Mutating a minibinder against a Paenibacillus lipoprotein-sorting protein

The target is the outer membrane lipoprotein-sorting protein from Paenibacillus.

Target sequence: MKKWFVLVVALMLLISGCGQSNQEKAIDYLVNGQTNDVSVIVFSNQDSDREFVEGLLKKIQDINTSVRADKPIQHINFYDVSVEQKFDYEKIFDLNTYPVILVFEKNEIVLKATTPDEIVQYFEGK

Starting binder sequence: NILSEEEEEHAIYVTLPPDDNAFSEMYDFLEKVAKKHGKKPLSFFFRFDDDGNFILEIYFERN

Predicted structure:
């Protein structure tokens, strides 16, 4: 393996002009406190709809008692983008429709969903 | 049926048993806390303890 290849990859990560991109910083912040390699991050643009929140949590509980019984999803966080946030999540993640659910496995986005059923299908299907 | 409730400088914590009413009680508690503080929470965080109880953490403009 040529050593300059590693240098080229490292240089590409620095091209953002501040060392780490706003996306990388936002992801690090959002997944901080992650357990069992999964974070479920929900964005809304108004007060969270009660039926949506309760429905999502019930579906995650179902996943945690079935396909993820030994590695439960324990990091579930809700952000209201109509309130001033630490990052401009709308620009960083190109959020246009709310509510929207981002599922992270470690620091990678593995799913962008709008319904709790999409979360169930992802975890039960894979 | 709240098992415990704790308010600290940067966060409010509540523990609930994982029964049929837990999610409804959690949401009612979120609304109560927002009203008491006069503003919407920045974020809220859900997890389970070792006994399977539901833990809710609520944050207002901290960190």
């Amino acid at each position: 393996m040529k050593k300059w290849f590693v240098l080229v990859v490292a240089l590409m990560l620095l091209i953002s002009g501040c060392g780490q991109s706003n996306q990388e910083k936002a992801i690090d912040y959002l997944v901080n406190g992650q357990t069992n390699d999964v974070s479920v991050i929900v964005f809304s643009n108004q007060d969270s709809d009660r039926e949506f929140v309760e429905g999502l949590l019930k579906k995650i509980q179902d996943i945690n008692t079935s396909v993820r019984a030994d590695k439960p999803i324990q990091h579930i966080n809700f952000y209201d983008v109509s309130v001033e946030q630490k990052f401009d999540y709308e620009k960083i993640f190109d959020l246009n429709t709310y509510p929207v659910i981002l599922v992270f496995e470690k620091n990678e986005i593995v799913l962008k969903a709008t319904t709790p059923d999409e979360i169930v299908q992802y975890f039960e299907g894979k | 049926n709240i098992l415990s409730e704790e308010e600290e400088e940067h966060a409010i914590y509540v523990t609930l048993p994982p029964d049929d009413n837990a999610f409804s009680e959690m949401y009612d508690f979120l609304e109560k806390v927002a009203k008491k503080h006069g503003k919407k929470p920045l974020s809220f965080f859900f997890r389970f303890d070792d006994d399977g109880n539901f833990i809710l953490e609520i944050y207002f403009e901290r960190n």

All structures and binding effects described here are predicted by computation, not measured.

Design 1. Binder F23, in the first helix, lies against target E54, L57, K58 and Q61. What does F23→Y do? Result: Predicted binding is essentially unchanged, so the starting sequence remains the working design. Y23 keeps these neighbors and hydrogen-bonds to Q61, suggesting that the shared ring matters more than the added hydroxyl.

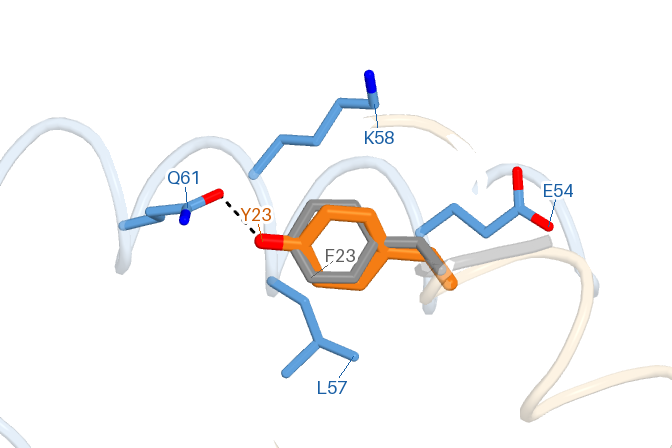
F23→Y beside target E54, L57, K58 and Q61, with the old side chain gray, the new one orange and target residues blue. Dashes in these pictures mark polar contacts in a single prediction; a bond that most other predictions lack is treated as absent in the text.

Design 2. Binder F46, in the third strand, contacts target L57 and F78 and pairs backbones with I76, while the binder's terminal N63 grazes target Y29 and K86. What follows from F46→W with N63→I? Result: Computed binding goes down, and neither mutation is kept. The binder cannot be placed reliably. Tryptophan may be too bulky, though its effect is not isolated.

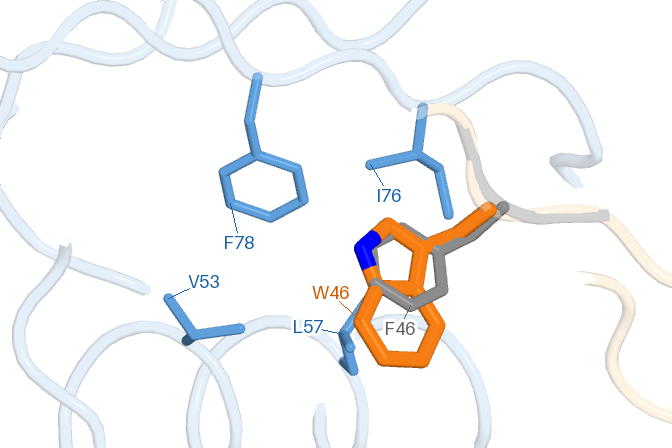
F46→W with target V53, L57, I76 and F78.

Design 3. Binder F23 and F46 both touch L57 in the target helix. How does F23→K with F46→Y fare? Result: This is a poorer predicted binder and is set aside. No dependable complex emerges, but a charge and a hydroxyl may be costly additions to a hydrophobic contact.

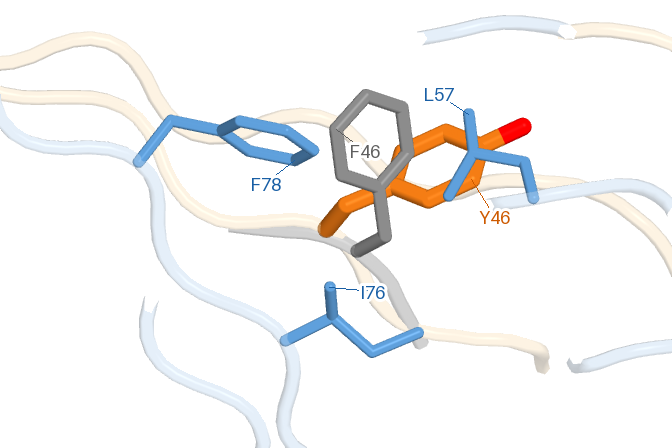
F46→Y with target L57, I76 and F78.

Design 4. Binder N63 only brushes target Y29 and K86. Does N63→T matter? Result: Predicted binding is about the same, and N63 stays. T63 just reaches Y29, so this chain end probably contributes little.

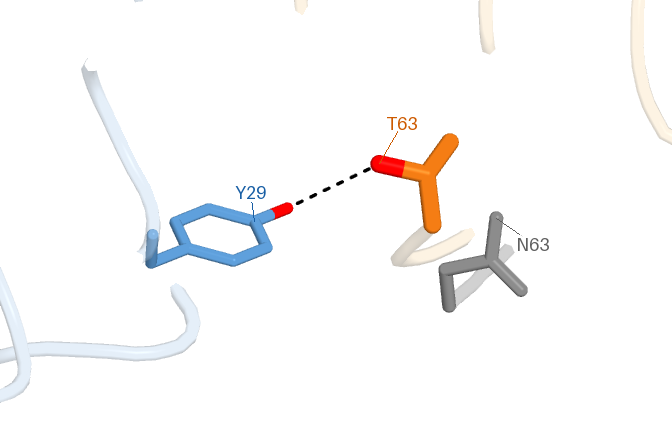
N63→T near target Y29.

Design 5. Binder D28, in the first helix, forms a salt bridge with target R50. What happens with D28→N? Result: Computed binding holds roughly level, and D28 stays. N28 hydrogen-bonds to R50, which apparently makes up for the lost charge pair.

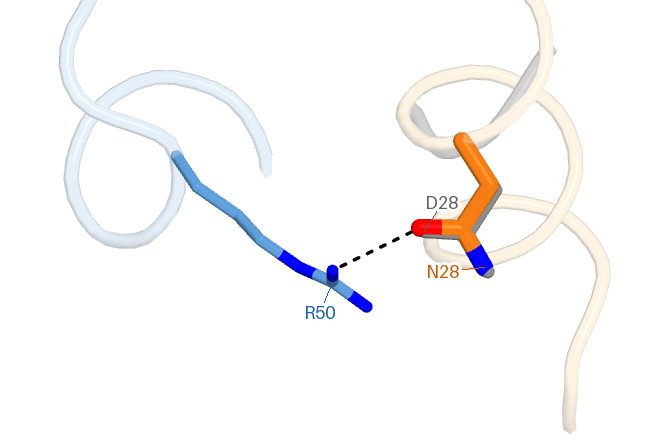
D28→N beside target R50.

Design 6. In the binder's third strand, the L42 backbone hydrogen-bonds to target Q85, and R47 rests against target Q74. What do L42→I and R47→T do? Result: Predicted binding is improved, and this becomes the working design. I42 keeps the Q85 bond, touches target V83 and pairs backbones with target D80, while T47 hydrogen-bonds to the Q74 backbone. Binder Y27 and E31 also gain bonds to target R50. Better seating of both strand ends may explain the gain, but neither mutation can be credited alone.

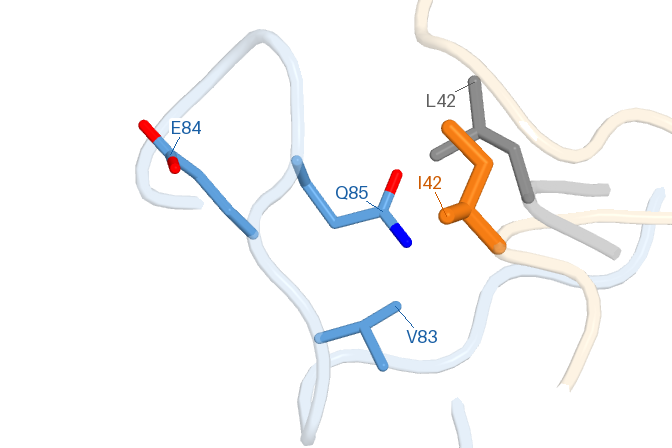
L42→I with target V83, E84 and Q85.

Design 7. Binder I42 touches target V83, and its backbone bonds to target D80 and Q85. How does I42→K fare? Result: It is a better predicted binder, and K42 joins T47 in the working design. Lysine keeps those contacts and also lies along Q85. Binder E61 now meets V83, though binder R62 loses a salt bridge to target E84. A long, flexible chain with a polar tip plausibly suits this partly polar loop.

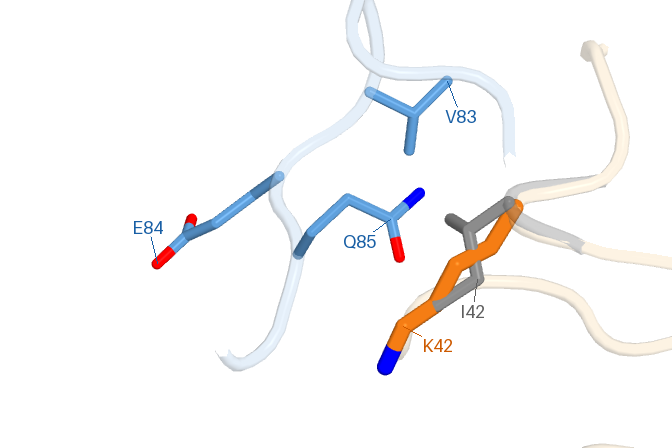
I42→K with target V83, E84 and Q85.

Design 8. Binder loop residue E61 touches target V83. What does E61→P do? Result: Predicted binding is effectively unchanged, and E61 stays. Proline also touches V83, so this contact seems not to need a charge.

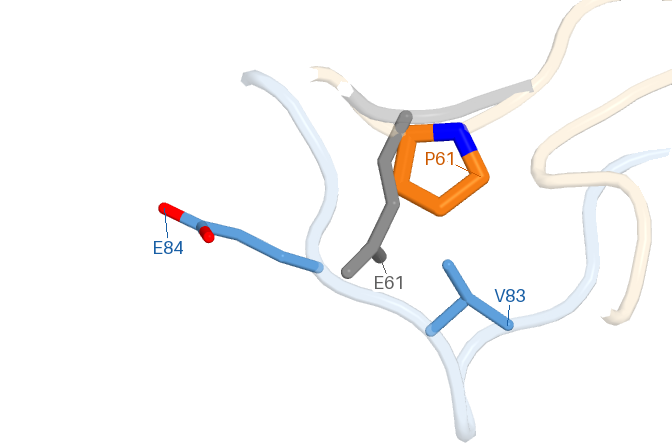
E61→P with target V83 and E84.

Design 9. Binder F23 contacts target L57, K58 and Q61, and binder strand residue S43 meets target Y79. What comes of F23→T with S43→M? Result: Computed binding goes down, and both are discarded. T23 keeps L57 and K58 but loses Q61, while M43 finds no partner beyond Y79. Thinner coverage of the target helix may be responsible, although either mutation could contribute.

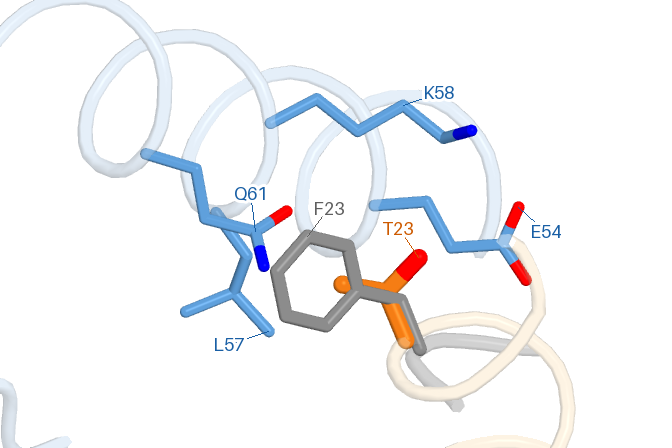
F23→T with target E54, L57, K58 and Q61.

Design 10. On the binder strand, F45 lies over target N77 and Y79, and T47 bonds to the target Q74 backbone. How do F45→L and T47→H fare? Result: Predicted binding is reduced, and the working design stands. L45 touches target I76 and N77 but not Y79, and H47 only skims Q74. Losing the aromatic contact, the hydrogen bond or both could explain the decline.

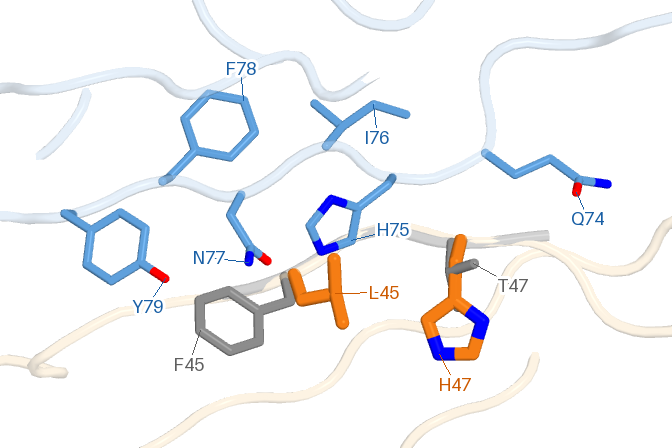
F45→L and T47→H with target Q74, H75, I76, N77, F78 and Y79.

Design 11. Binder loop residue K40 forms a salt bridge with target D80 and contacts S82 and V83, while binder F46 sits against target V53, L57 and F78. What about K40→R with F46→M? Result: The pair gives a poorer predicted binder and is dropped. R40 keeps D80 and S82 but trades V83 for target Q46. M46 keeps L57 and its backbone pairing but loses V53 and F78. These losses may matter, though the cause is unresolved.

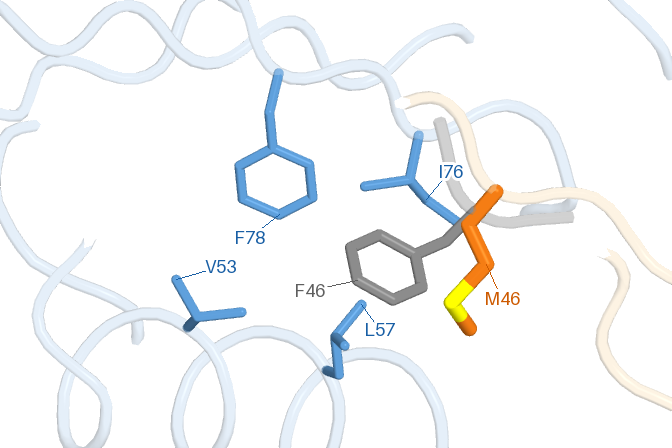
F46→M with target V53, L57, I76 and F78.

Design 12. On the binder strand, F44 nestles against target S48, V53 and F78, and F48 against target Q74 and I76. What do F44→M and F48→Y do? Result: Computed binding goes down sharply, and neither is kept. M44 retains only F78, Y48 only Q74, and binder F46 loses V53. Weakened hydrophobic packing along the strand is the likely cause.

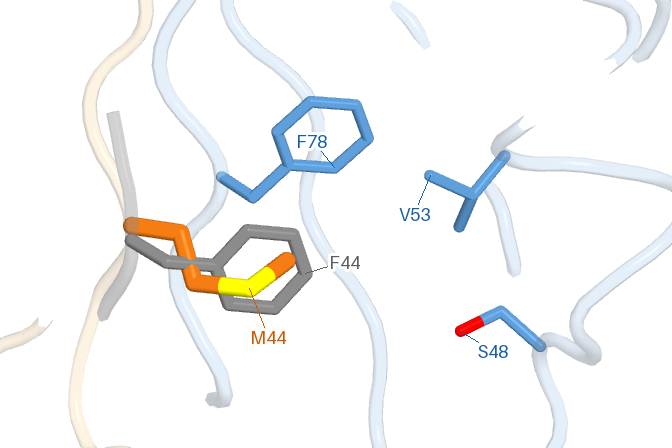
F44→M with target S48, V53 and F78.

Design 13. Binder F23 covers target L57, K58 and Q61, and binder F48 touches target Q74 and I76. How does F23→P with F48→V fare? Result: Predicted binding is reduced, so both phenylalanines stay. P23 still meets the target helix, and V48 gains backbone hydrogen bonds to Q74 but loses I76. The smaller side chains probably bury less hydrophobic surface.

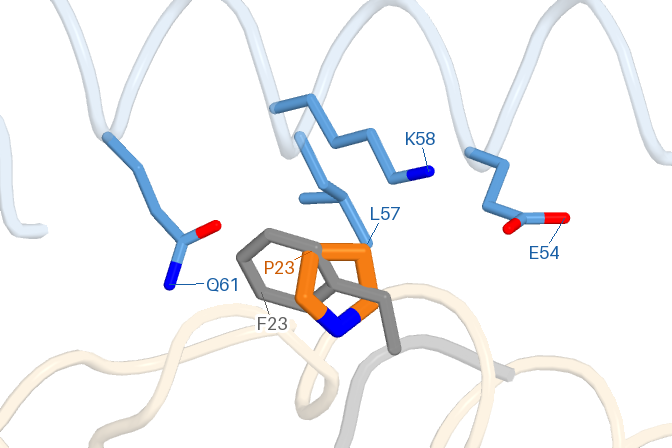
F23→P with target E54, L57, K58 and Q61.

Design 14. Binder F44 contacts target S48, V53 and F78, and pairs backbones with F78. What does F44→S do alone? Result: It is a far poorer predicted binder and is discarded. The backbone pairing survives, but the side-chain packing disappears and binder F46 loses V53. This suggests that strand pairing needs the support of a large hydrophobic group here.

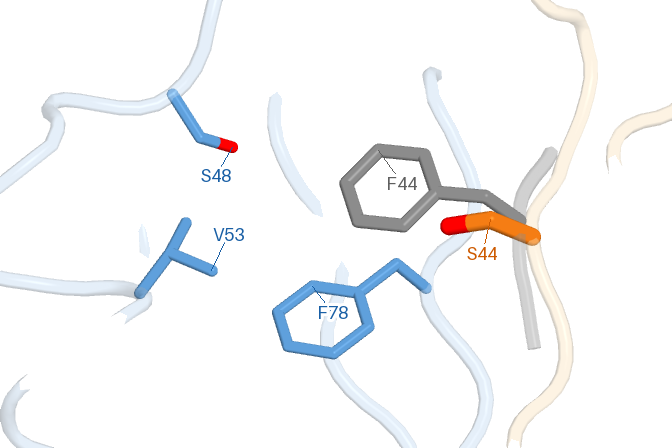
F44→S with target S48, V53 and F78.

Design 15. Binder F23 rests on target L57, K58 and Q61, and binder E61 on target V83. What follows from F23→M with E61→I? Result: Predicted binding is greatly reduced, and neither carries forward. M23 trades K58 for target E54, I61 adds target E84, and binder S24 loses its hydrogen bond to target R50. These modest shifts do not readily explain so large a drop.

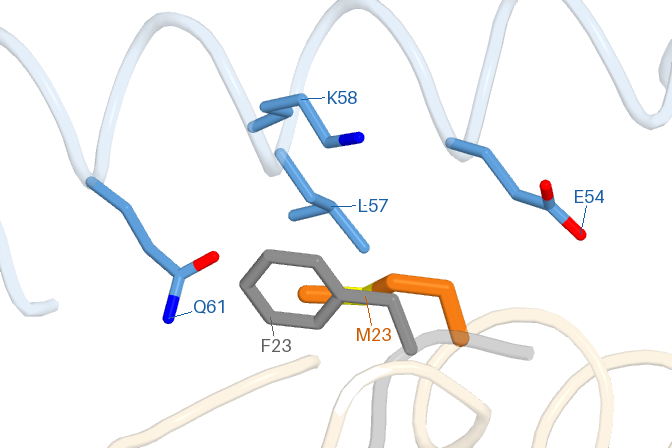
F23→M with target E54, L57, K58 and Q61.

Design 16. Binder K42 lies along target V83 and Q85. What happens with K42→W? Result: Computed binding goes down steeply, and K42 stays. W42 keeps the backbone bonds and V83 and reaches target Y79, but no longer lies against Q85, and binder E61 loses V83. A broad, rigid ring probably fits this loop less well than an aliphatic chain.

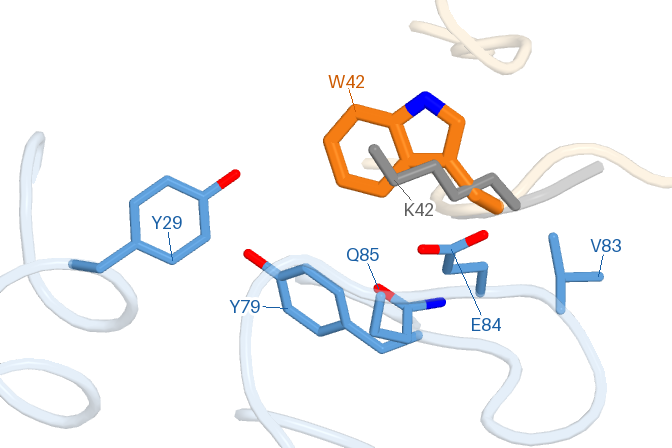
K42→W with target Y29, Y79, V83, E84 and Q85.

Design 17. Binder helix residue Y27 touches target D49, R50 and V53 and hydrogen-bonds to the target backbone at S48 and R50. Binder T47 bonds to target Q74. What do Y27→E and T47→H do? Result: This is a much poorer predicted binder and is dropped. Its placement on the target is uncertain. Replacing a ring with a negative charge near D49 may be costly, but T47→H, also present in design 10, could share the blame.

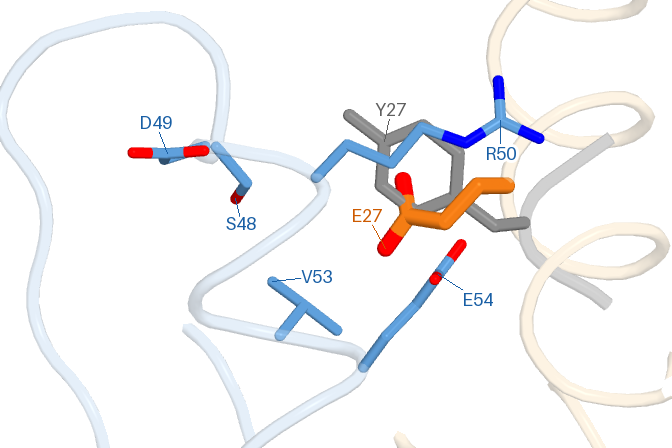
Y27→E with target S48, D49, R50, V53 and E54.

Design 18. Binder Y13, in the second strand, has no consistent target contact, while binder F46 touches target V53, L57 and F78. How do Y13→F and F46→V fare? Result: Predicted binding is greatly improved, and both enter the working design. F13 still lacks a steady contact, and V46 keeps just L57 and the backbone pairing with target I76. Binder F48 now reaches target I60 and pairs backbones with target Q74. Methionine at 46 has the same partners as valine, so valine's compact, strand-favoring shape may be what lets F48 settle. F13 could also help through the binder's fold.

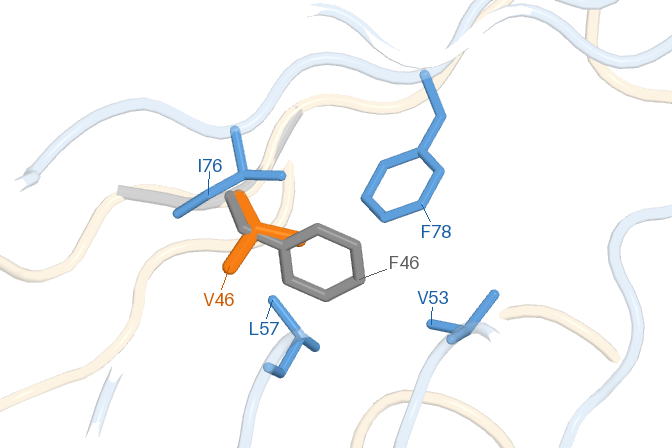
F46→V with target V53, L57, I76 and F78.

Design 19. Binder helix residue M26 grazes target L57, and binder loop residue D50 hydrogen-bonds to target Q74. What comes of M26→D with D50→S? Result: Computed binding goes far down, and neither is kept. No reliable arrangement is predicted. A charge near hydrophobic L57, a disturbed binder helix or loss of the Q74 bond could each contribute.

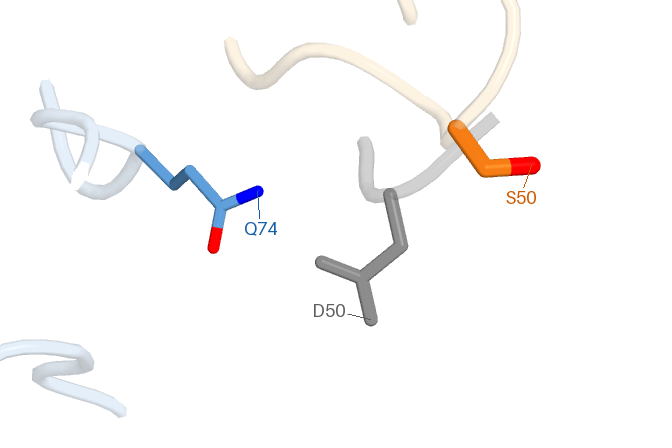
D50→S beside target Q74.

The best overall is design 18, a far better predicted binder than the start, with a confidently modelled interface. It carries Y13→F, L42→K, F46→V and R47→T.

Final binder sequence: NILSEEEEEHAIFVTLPPDDNAFSEMYDFLEKVAKKHGKKPKSFFVTFDDDGNFILEIYFERN

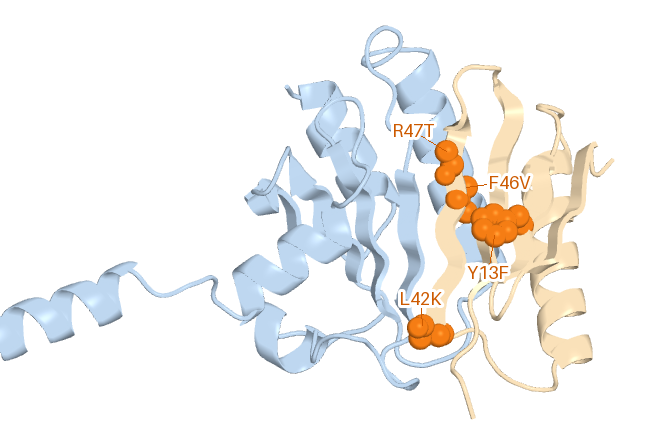
The final complex, with the target pale blue, the binder pale orange and side chains that differ from the start as orange spheres.

The predictions favor a binder strand whose residues 42, 44, 46 and 48 pair with the backbone of target D80, F78, I76 and Q74. Single mutations support a flexible lysine at 42 and a large hydrophobic side chain, phenylalanine, at 44. Paired mutations suggest, less firmly, compact valine at 46 alongside F13, threonine at 47, and phenylalanine at 45 and 48.

On the binder helix, the predictions favor an aromatic ring at 23 against target L57, K58 and Q61, and tyrosine at 27 against target R50 and V53. Polar or acidic side chains at binder 24, 28 and 31 surround target R50. In the binder loops, K40 engages target D80 and D50 engages target Q74.

The clearest things to avoid are serine at binder position 44 and tryptophan at 42. Designs with a larger ring at 46, a nonaromatic residue at 23, or an acid at 26 or 27 are also poorer predicted binders, though each carries a second mutation.